Designing a minibinder for the bacterial UPF0102 protein HRbin29_01455

The target, HRbin29_01455: MVTGRQRLGAFAERVARHFLEARGYRFIEANVRLSPGEIDLVMRDGDEVVAVEVRARRDAEGAAAESVGRRKLQRLWRCAAAYAEARGVPLERMRVELVAVELSARGRVERVEHFTALEIPDEDPAAW

The starting binder, 75 residues long: MSRRERRRRRLAAIILRKVRPLLKMIREGRGEEAKELMRELLRMNEEILVEVVFSNFDEEEKQLIFDVKDEVRAE

Predicted starting complex, target first:
Amino acid sequence: MVTGRQRLGAFAERVARHFLEARGYRFIEANVRLSPGEIDLVMRDGDEVVAVEVRARRDAEGAAAESVGRRKLQRLWRCAAAYAEARGVPLERMRVELVAVELSARGRVERVEHFTALEIPDEDPAAW
Amino acid sequence: MSRRERRRRRLAAIILRKVRPLLKMIREGRGEEAKELMRELLRMNEEILVEVVFSNFDEEEKQLIFDVKDEVRAE
Repeated sequence: MVTGRQRLGAFAERVARHFLEARGYRFIEANVRLSPGEIDLVMRDGDEVVAVEVRARRDAEGAAAESVGRRKLQRLWRCAAAYAEARGVPLERMRVELVAVELSARGRVERVEHFTALEIPDEDPAAW
Repeated sequence: MSRRERRRRRLAAIILRKVRPLLKMIREGRGEEAKELMRELLRMNEEILVEVVFSNFDEEEKQLIFDVKDEVRAE
């Protein structure tokens, strides 16, 4: 059964995909389930493959800035590494990005924030 | 307002006027005509097309437009 929150997330993922396509990314796949977790979108930007986390809010209190904490960043990079292994992509060609989508109740896109090329954690990548 | 900004505004208005009949074609089941118009819109300016769609249509309308765009991009 699809909840209102799941529908919001799915729509926000389409918004993020089209936002990125308009900026020259190409769509590869969505909602990729991997052992450490799920990747919302996988896009190609030139010779690089980008794992994209999509965050959605409806009727938010305004323009609250988004941020990515260290724990979340580690999880995203574990998923990206698992994806790279599963698809035969060299890890040095992987990127992780975040797109935050703010929607009105009627589905108007009020804001899209794009956080490009999030840094790989400086801890031991093998320990992820 | 700069010359570039004026040009973008004019192009956005043109694109918006074409997206409205695109929706009509979709709702009438005229899928091949809708795809041809979408190809024209993408050739004009994809970034502006997406901005226009984000700003001017509700969720259901966006889904219909995105469906056609995805079909064209998959070709």

The site centers on a target helix bearing F11, R14, V15, R17, H18, F19, E21, A22 and R23, with the loop from R106 to V109 and the strand residues R58 and V112 alongside. The binder meets it with its third and fourth helices. All structures and outcomes here are computed, and none is measured. Each candidate is built from the baseline, the best design so far, and compared with it.

The first candidate carries Q63N. In the binder's fourth helix, Q63 rests against the target's F11 and hydrogen bonds to its R14. What does a shorter amide do here?

Prediction: It outperforms the starting design in silico, and Q63N enters the baseline. N63 keeps the bond to R14 but loses the F11 contact, and binder E59 loses its salt bridge to target R58. These losses do not explain the gain, though a less flexible side chain may be easier to hold in place.

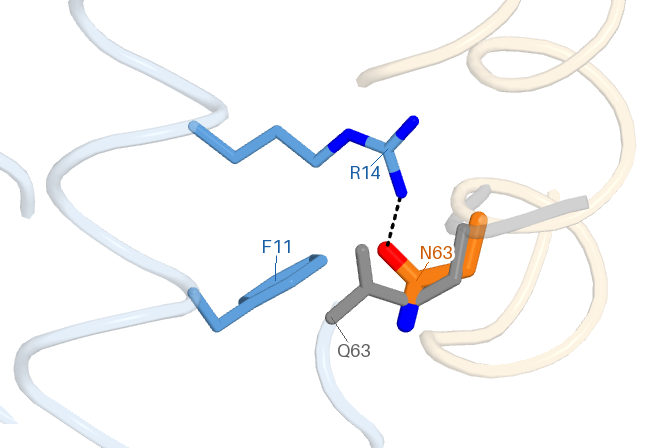
Q63N beside target F11 and R14, with the old side chain gray, the new one orange and target residues blue. The close-ups each come from a single predicted structure, whose polar contacts are dashed; some don't hold up in repeat predictions, and the text doesn't count them.

Further along the fourth helix, F66 lies against the target's R14 and H18. How does F66Q, which trades the ring for a polar amide, compare?

Prediction: The candidate underperforms by a wide margin in silico. It has no reliable placement on the target, so its contacts cannot be read. The flat, nonpolar ring probably gives R14 and H18 a surface that glutamine cannot supply.

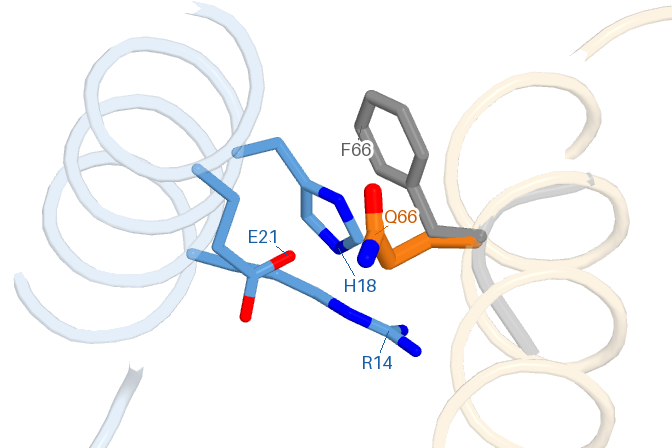
F66Q laid onto the earlier design's pose, with target R14, H18 and E21.

In the binder's third helix, E46 touches target A22 and sits close to another negative charge, target E21. What follows when E46Q makes it neutral?

Prediction: In silico, the mutant underperforms the baseline. Q46 still touches A22, and binder E59 gains a salt bridge to target R7, but binder D70 loses its hydrogen bond to target H18. That loss may outweigh any relief from repulsion.

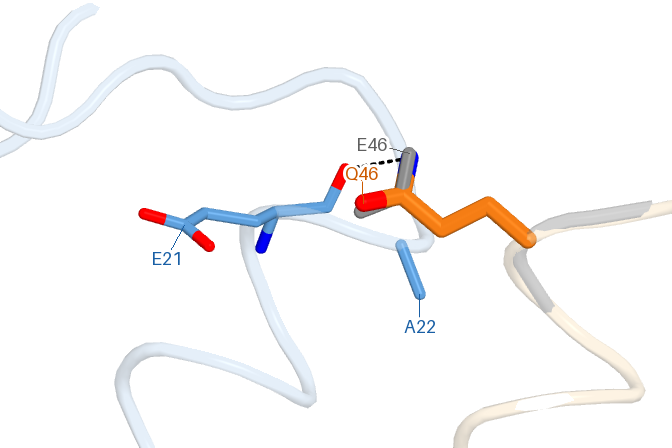
E46Q near target E21 and A22.

Now E46R reverses that charge near E21 and A22, together with K69V in the fourth helix. Binder K69 leans on target H18, hydrogen bonds to it and forms a salt bridge with E21. How does the pair fare?

Prediction: It underperforms severely in silico, with no dependable arrangement of the complex. Valine cannot make lysine's polar contacts, which is a plausible cause, but either mutation could be responsible.

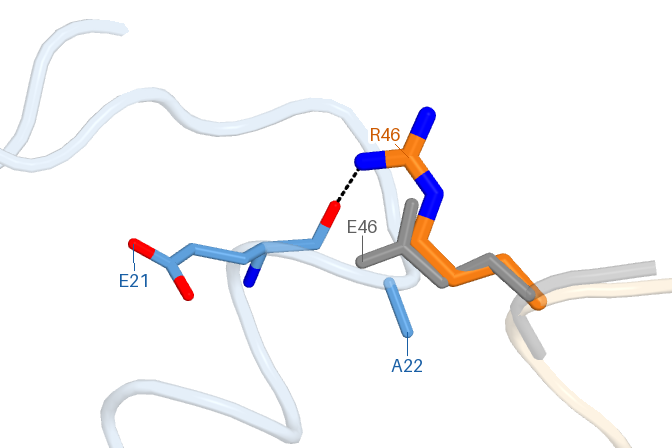
E46R with target E21 and A22.

Binder E59, early in the fourth helix, touches the target's F11. E59D keeps the charge and removes one methylene group. Does so small a change matter?

Prediction: Yes, the candidate heavily underperforms in silico, and its position on the target becomes uncertain. Glutamate's extra length may be needed to lay nonpolar atoms against F11 while keeping the charge clear of the ring.

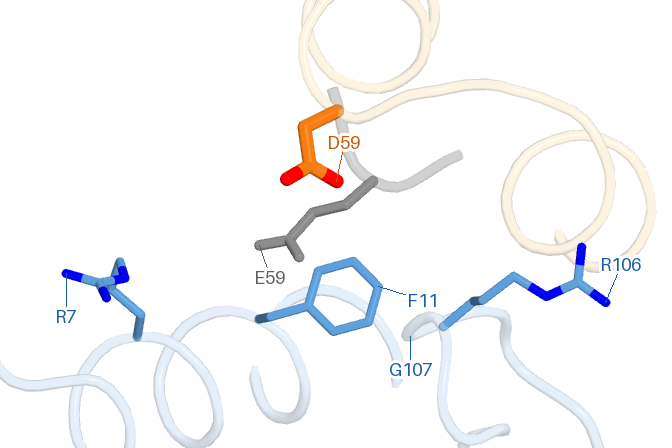
E59D among target R7, F11, R106 and G107.

D70E makes the opposite exchange. Binder D70, in the fourth helix, forms salt bridges with target R14 and R17 and a hydrogen bond with H18, while lying near the like-charged E21. What comes of a longer acid?

Prediction: This candidate outperforms the baseline in silico, so D70E is carried forward alongside Q63N. E70 keeps the salt bridges and the hydrogen bond, settles against R17 and H18, and no longer crowds E21. The added reach probably permits both the closer fit and the better charge spacing.

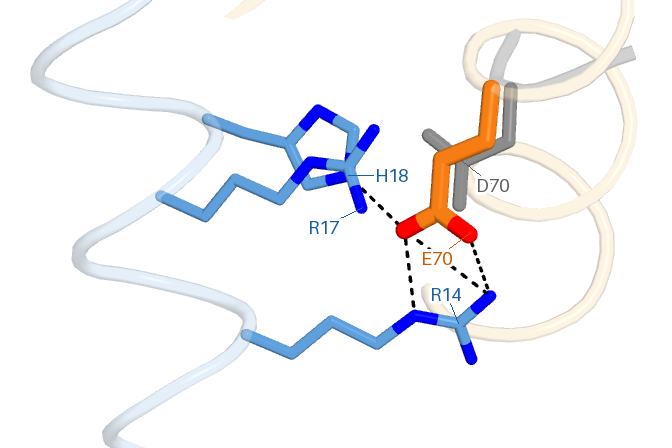
D70E facing target R14, R17 and H18.

F66Y adds a hydroxyl to the binder ring that meets target R14 and H18. Is one aromatic residue as good as another?

Prediction: Tyrosine underperforms phenylalanine by a long way in silico, and no trustworthy complex emerges. The hydroxyl may lack room or a bonding partner. Aromatic character alone does not seem to be enough.

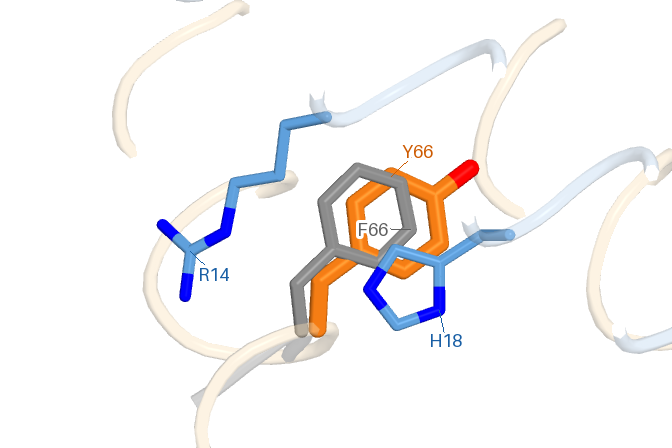
F66Y laid onto the earlier design's pose, beside target R14 and H18.

In the third helix, binder F54 nestles among target V15, F19, V109 and V112, and its backbone hydrogen bonds to that of V109. What happens when F54L is combined with E59D, which shortens the acid beside target F11?

Prediction: The combination badly underperforms in silico and finds no clear binding position. E59D has already had this effect alone, so the result says little about leucine at 54.

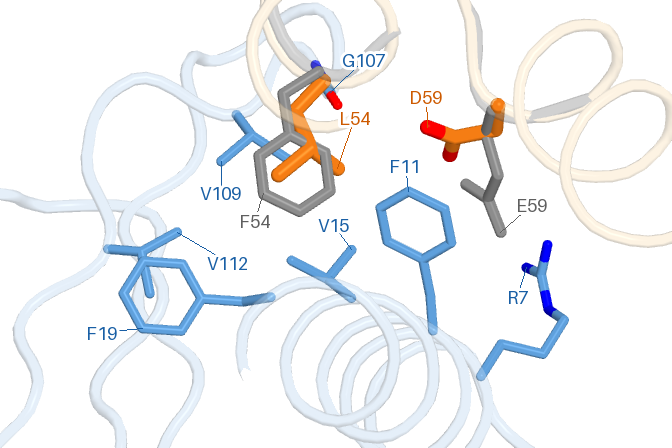
F54L and E59D with target R7, F11, V15, F19, G107, V109 and V112.

Another candidate joins F66I with D67E. Binder F66 covers target R14 and H18, and its neighbor D67 forms a salt bridge with R14. How do a branched hydrophobe and a longer acid compare?

Prediction: Together they underperform sharply in silico, leaving the docking unresolved. Loss of the ring would fit the other results at 66, but the part played by D67E cannot be separated out.

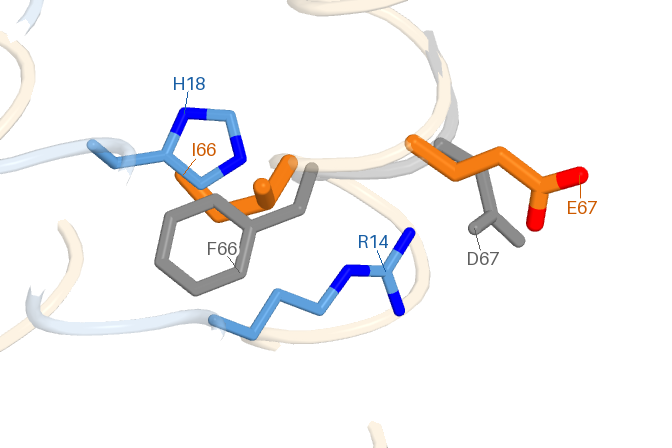
F66I and D67E laid onto the earlier design's pose, near target R14 and H18.

F54V shrinks the binder residue that contacts target V15, F19, V109 and V112. It comes with K69N, replacing the lysine that bonds to target H18 and E21. What is the effect of two smaller side chains?

Prediction: In silico this pair greatly underperforms, and the model cannot place it with confidence. Valine may underfill the hydrophobic patch, and asparagine cannot form a salt bridge, but neither mutation is tested alone.

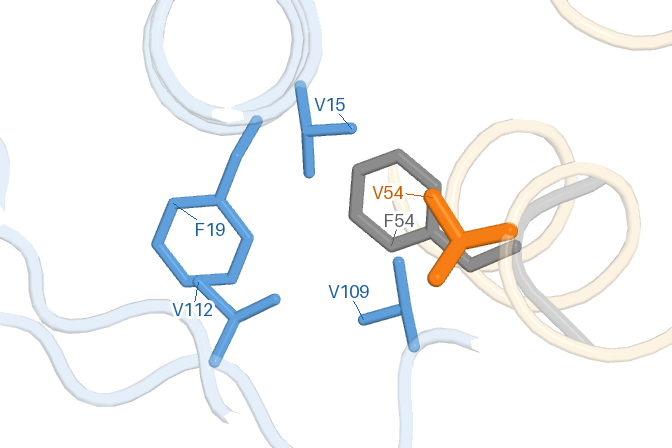
F54V against target V15, F19, V109 and V112.

F66Q returns, again replacing the ring against target R14 and H18, this time in a binder that has E70. Does the new setting change the answer?

Prediction: Once more, F66Q underperforms by a large margin in silico, without a credible bound structure. The contacts added by E70 apparently cannot stand in for the ring.

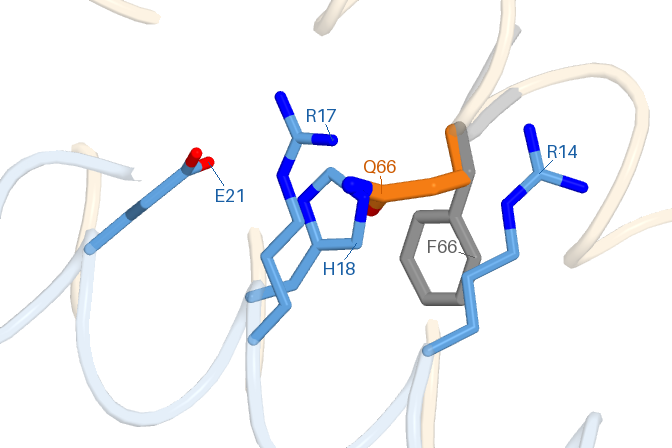
F66Q laid onto the earlier design's pose, with target R14, R17, H18 and E21.

In the fourth helix, binder K62 lies against target F11 and hydrogen bonds to the backbone of G107. K62I is paired with E70D, which returns the acid contacting target R14, R17 and H18 to its original length. Where does this leave the design?

Prediction: The pair outperforms the baseline in silico and replaces it. I62 keeps the F11 contact without the G107 bond. D70 retains the salt bridges and hydrogen bond, but loses the snug fit and is near E21 again. Binder N63 gains a backbone hydrogen bond to target R14, while binder F54 loses its own to V109.

The new baseline differs from the earlier Q63N design, which it has also overtaken, only by K62I. That points to isoleucine as the source of the gain, probably because a nonpolar side chain suits the F11 ring.

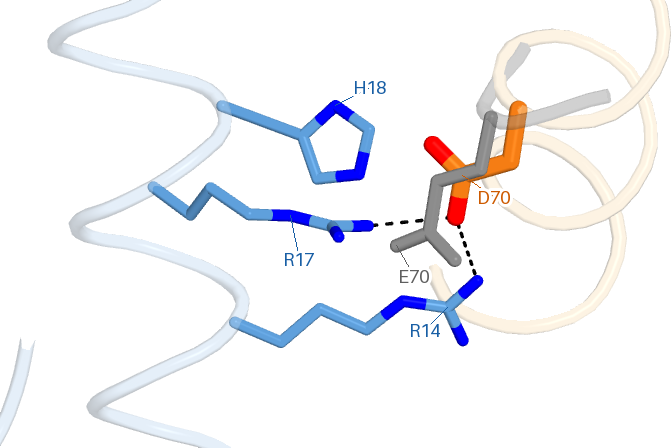
E70D beside target R14, R17 and H18.

Binder S55, in the third helix, makes a backbone hydrogen bond with target R108. What does the much larger side chain of S55Y bring?

Prediction: The candidate roughly matches the baseline in silico and is not kept. Y55 preserves the bond and reaches target V109 and E110, while binder V50 gains contact with target H18. A larger contact surface does not necessarily make a better design.

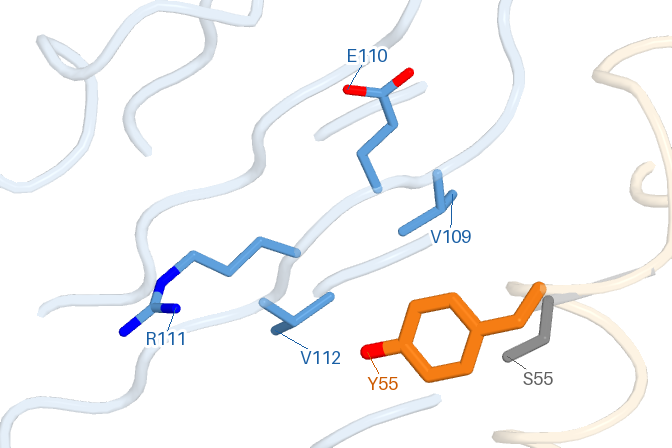
S55Y alongside target V109, E110, R111 and V112.

D67A replaces the binder acid that pairs with target R14 with a small residue that favors helices. How does that trade work out?

Prediction: Alanine underperforms markedly in silico. It only grazes R14, and binder F66 loses its contact with that arginine too. The salt bridge may therefore also hold R14 in position for the ring.

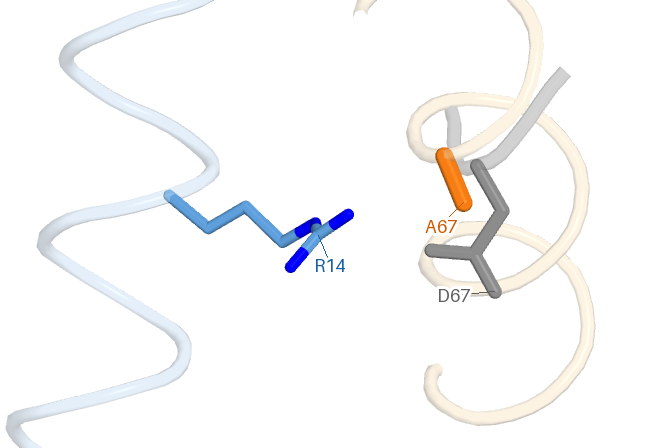
D67A opposite target R14.

In the current baseline, binder N63 touches target F11 and hydrogen bonds to R14, with the backbone also taking part. What about N63M, a longer and nonpolar replacement?

Prediction: Methionine underperforms asparagine in silico. M63 lies against both F11 and R14, but the hydrogen bonds are gone. Taken with the glutamine result, this suggests that the position prefers a short polar side chain.

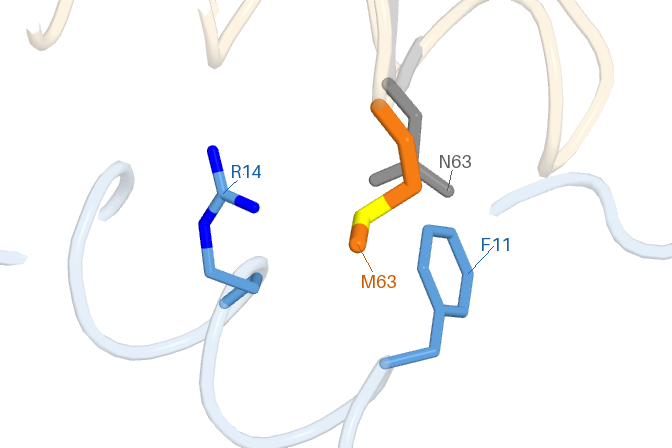
N63M with target F11 and R14.

D67V puts a branched hydrophobe in place of the binder's salt bridge to target R14. How does it fare with more bulk than alanine?

Prediction: It underperforms the baseline drastically in silico. V67 makes no lasting contact with the target, and R14 also loses its backbone hydrogen bond with binder N63 and its salt bridge with binder D70. As with alanine, removing the acid seems to unsettle the network around R14.

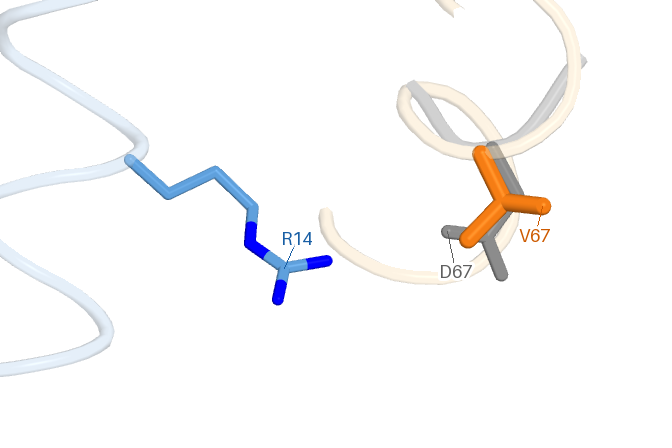
D67V near target R14.

The best design overall carries K62I and Q63N, with D70 restored. It far outperforms the starting binder in silico, and its interface is predicted with confidence.

Its sequence: MSRRERRRRRLAAIILRKVRPLLKMIREGRGEEAKELMRELLRMNEEILVEVVFSNFDEEEINLIFDVKDEVRAE

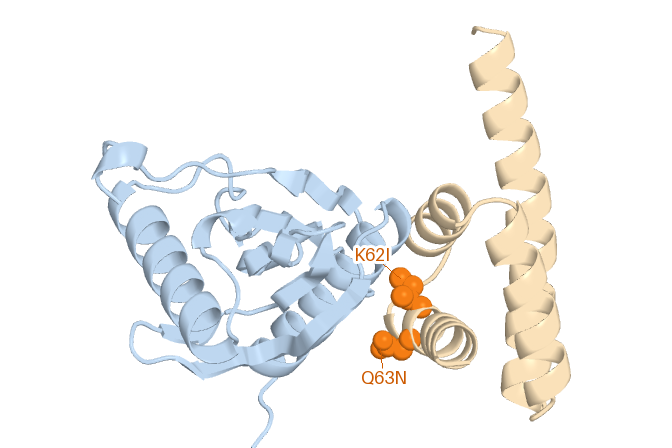
The final complex, with the target pale blue, the binder pale orange and the side chains that differ from the start as orange spheres.

The predictions favor a binder organized around the target's R14, H18 and F11. For R14 and H18, that means phenylalanine at binder position 66, aspartate at 67 and a short hydrogen-bonding amide at 63. An acid at 70 bridges R14 and R17; glutamate is preferred in the single direct comparison, but is untested alongside I62. Against F11, the predictions favor hydrophobic isoleucine at 62 and the full length of glutamate at 59.

F54 covers the target's hydrophobic V15, F19, V109 and V112, and K69 links its H18 and E21. Both look worth keeping, though they are changed only in paired mutations. Binder E47, which pairs with target R23, and V50, beside target A22, are untested.

The predictions argue against glutamine or tyrosine at 66, nonpolar residues at 67, methionine at 63, shortening E59, and neutralizing E46 merely because it sits near a like charge. Tyrosine at 55 brings no predicted advantage.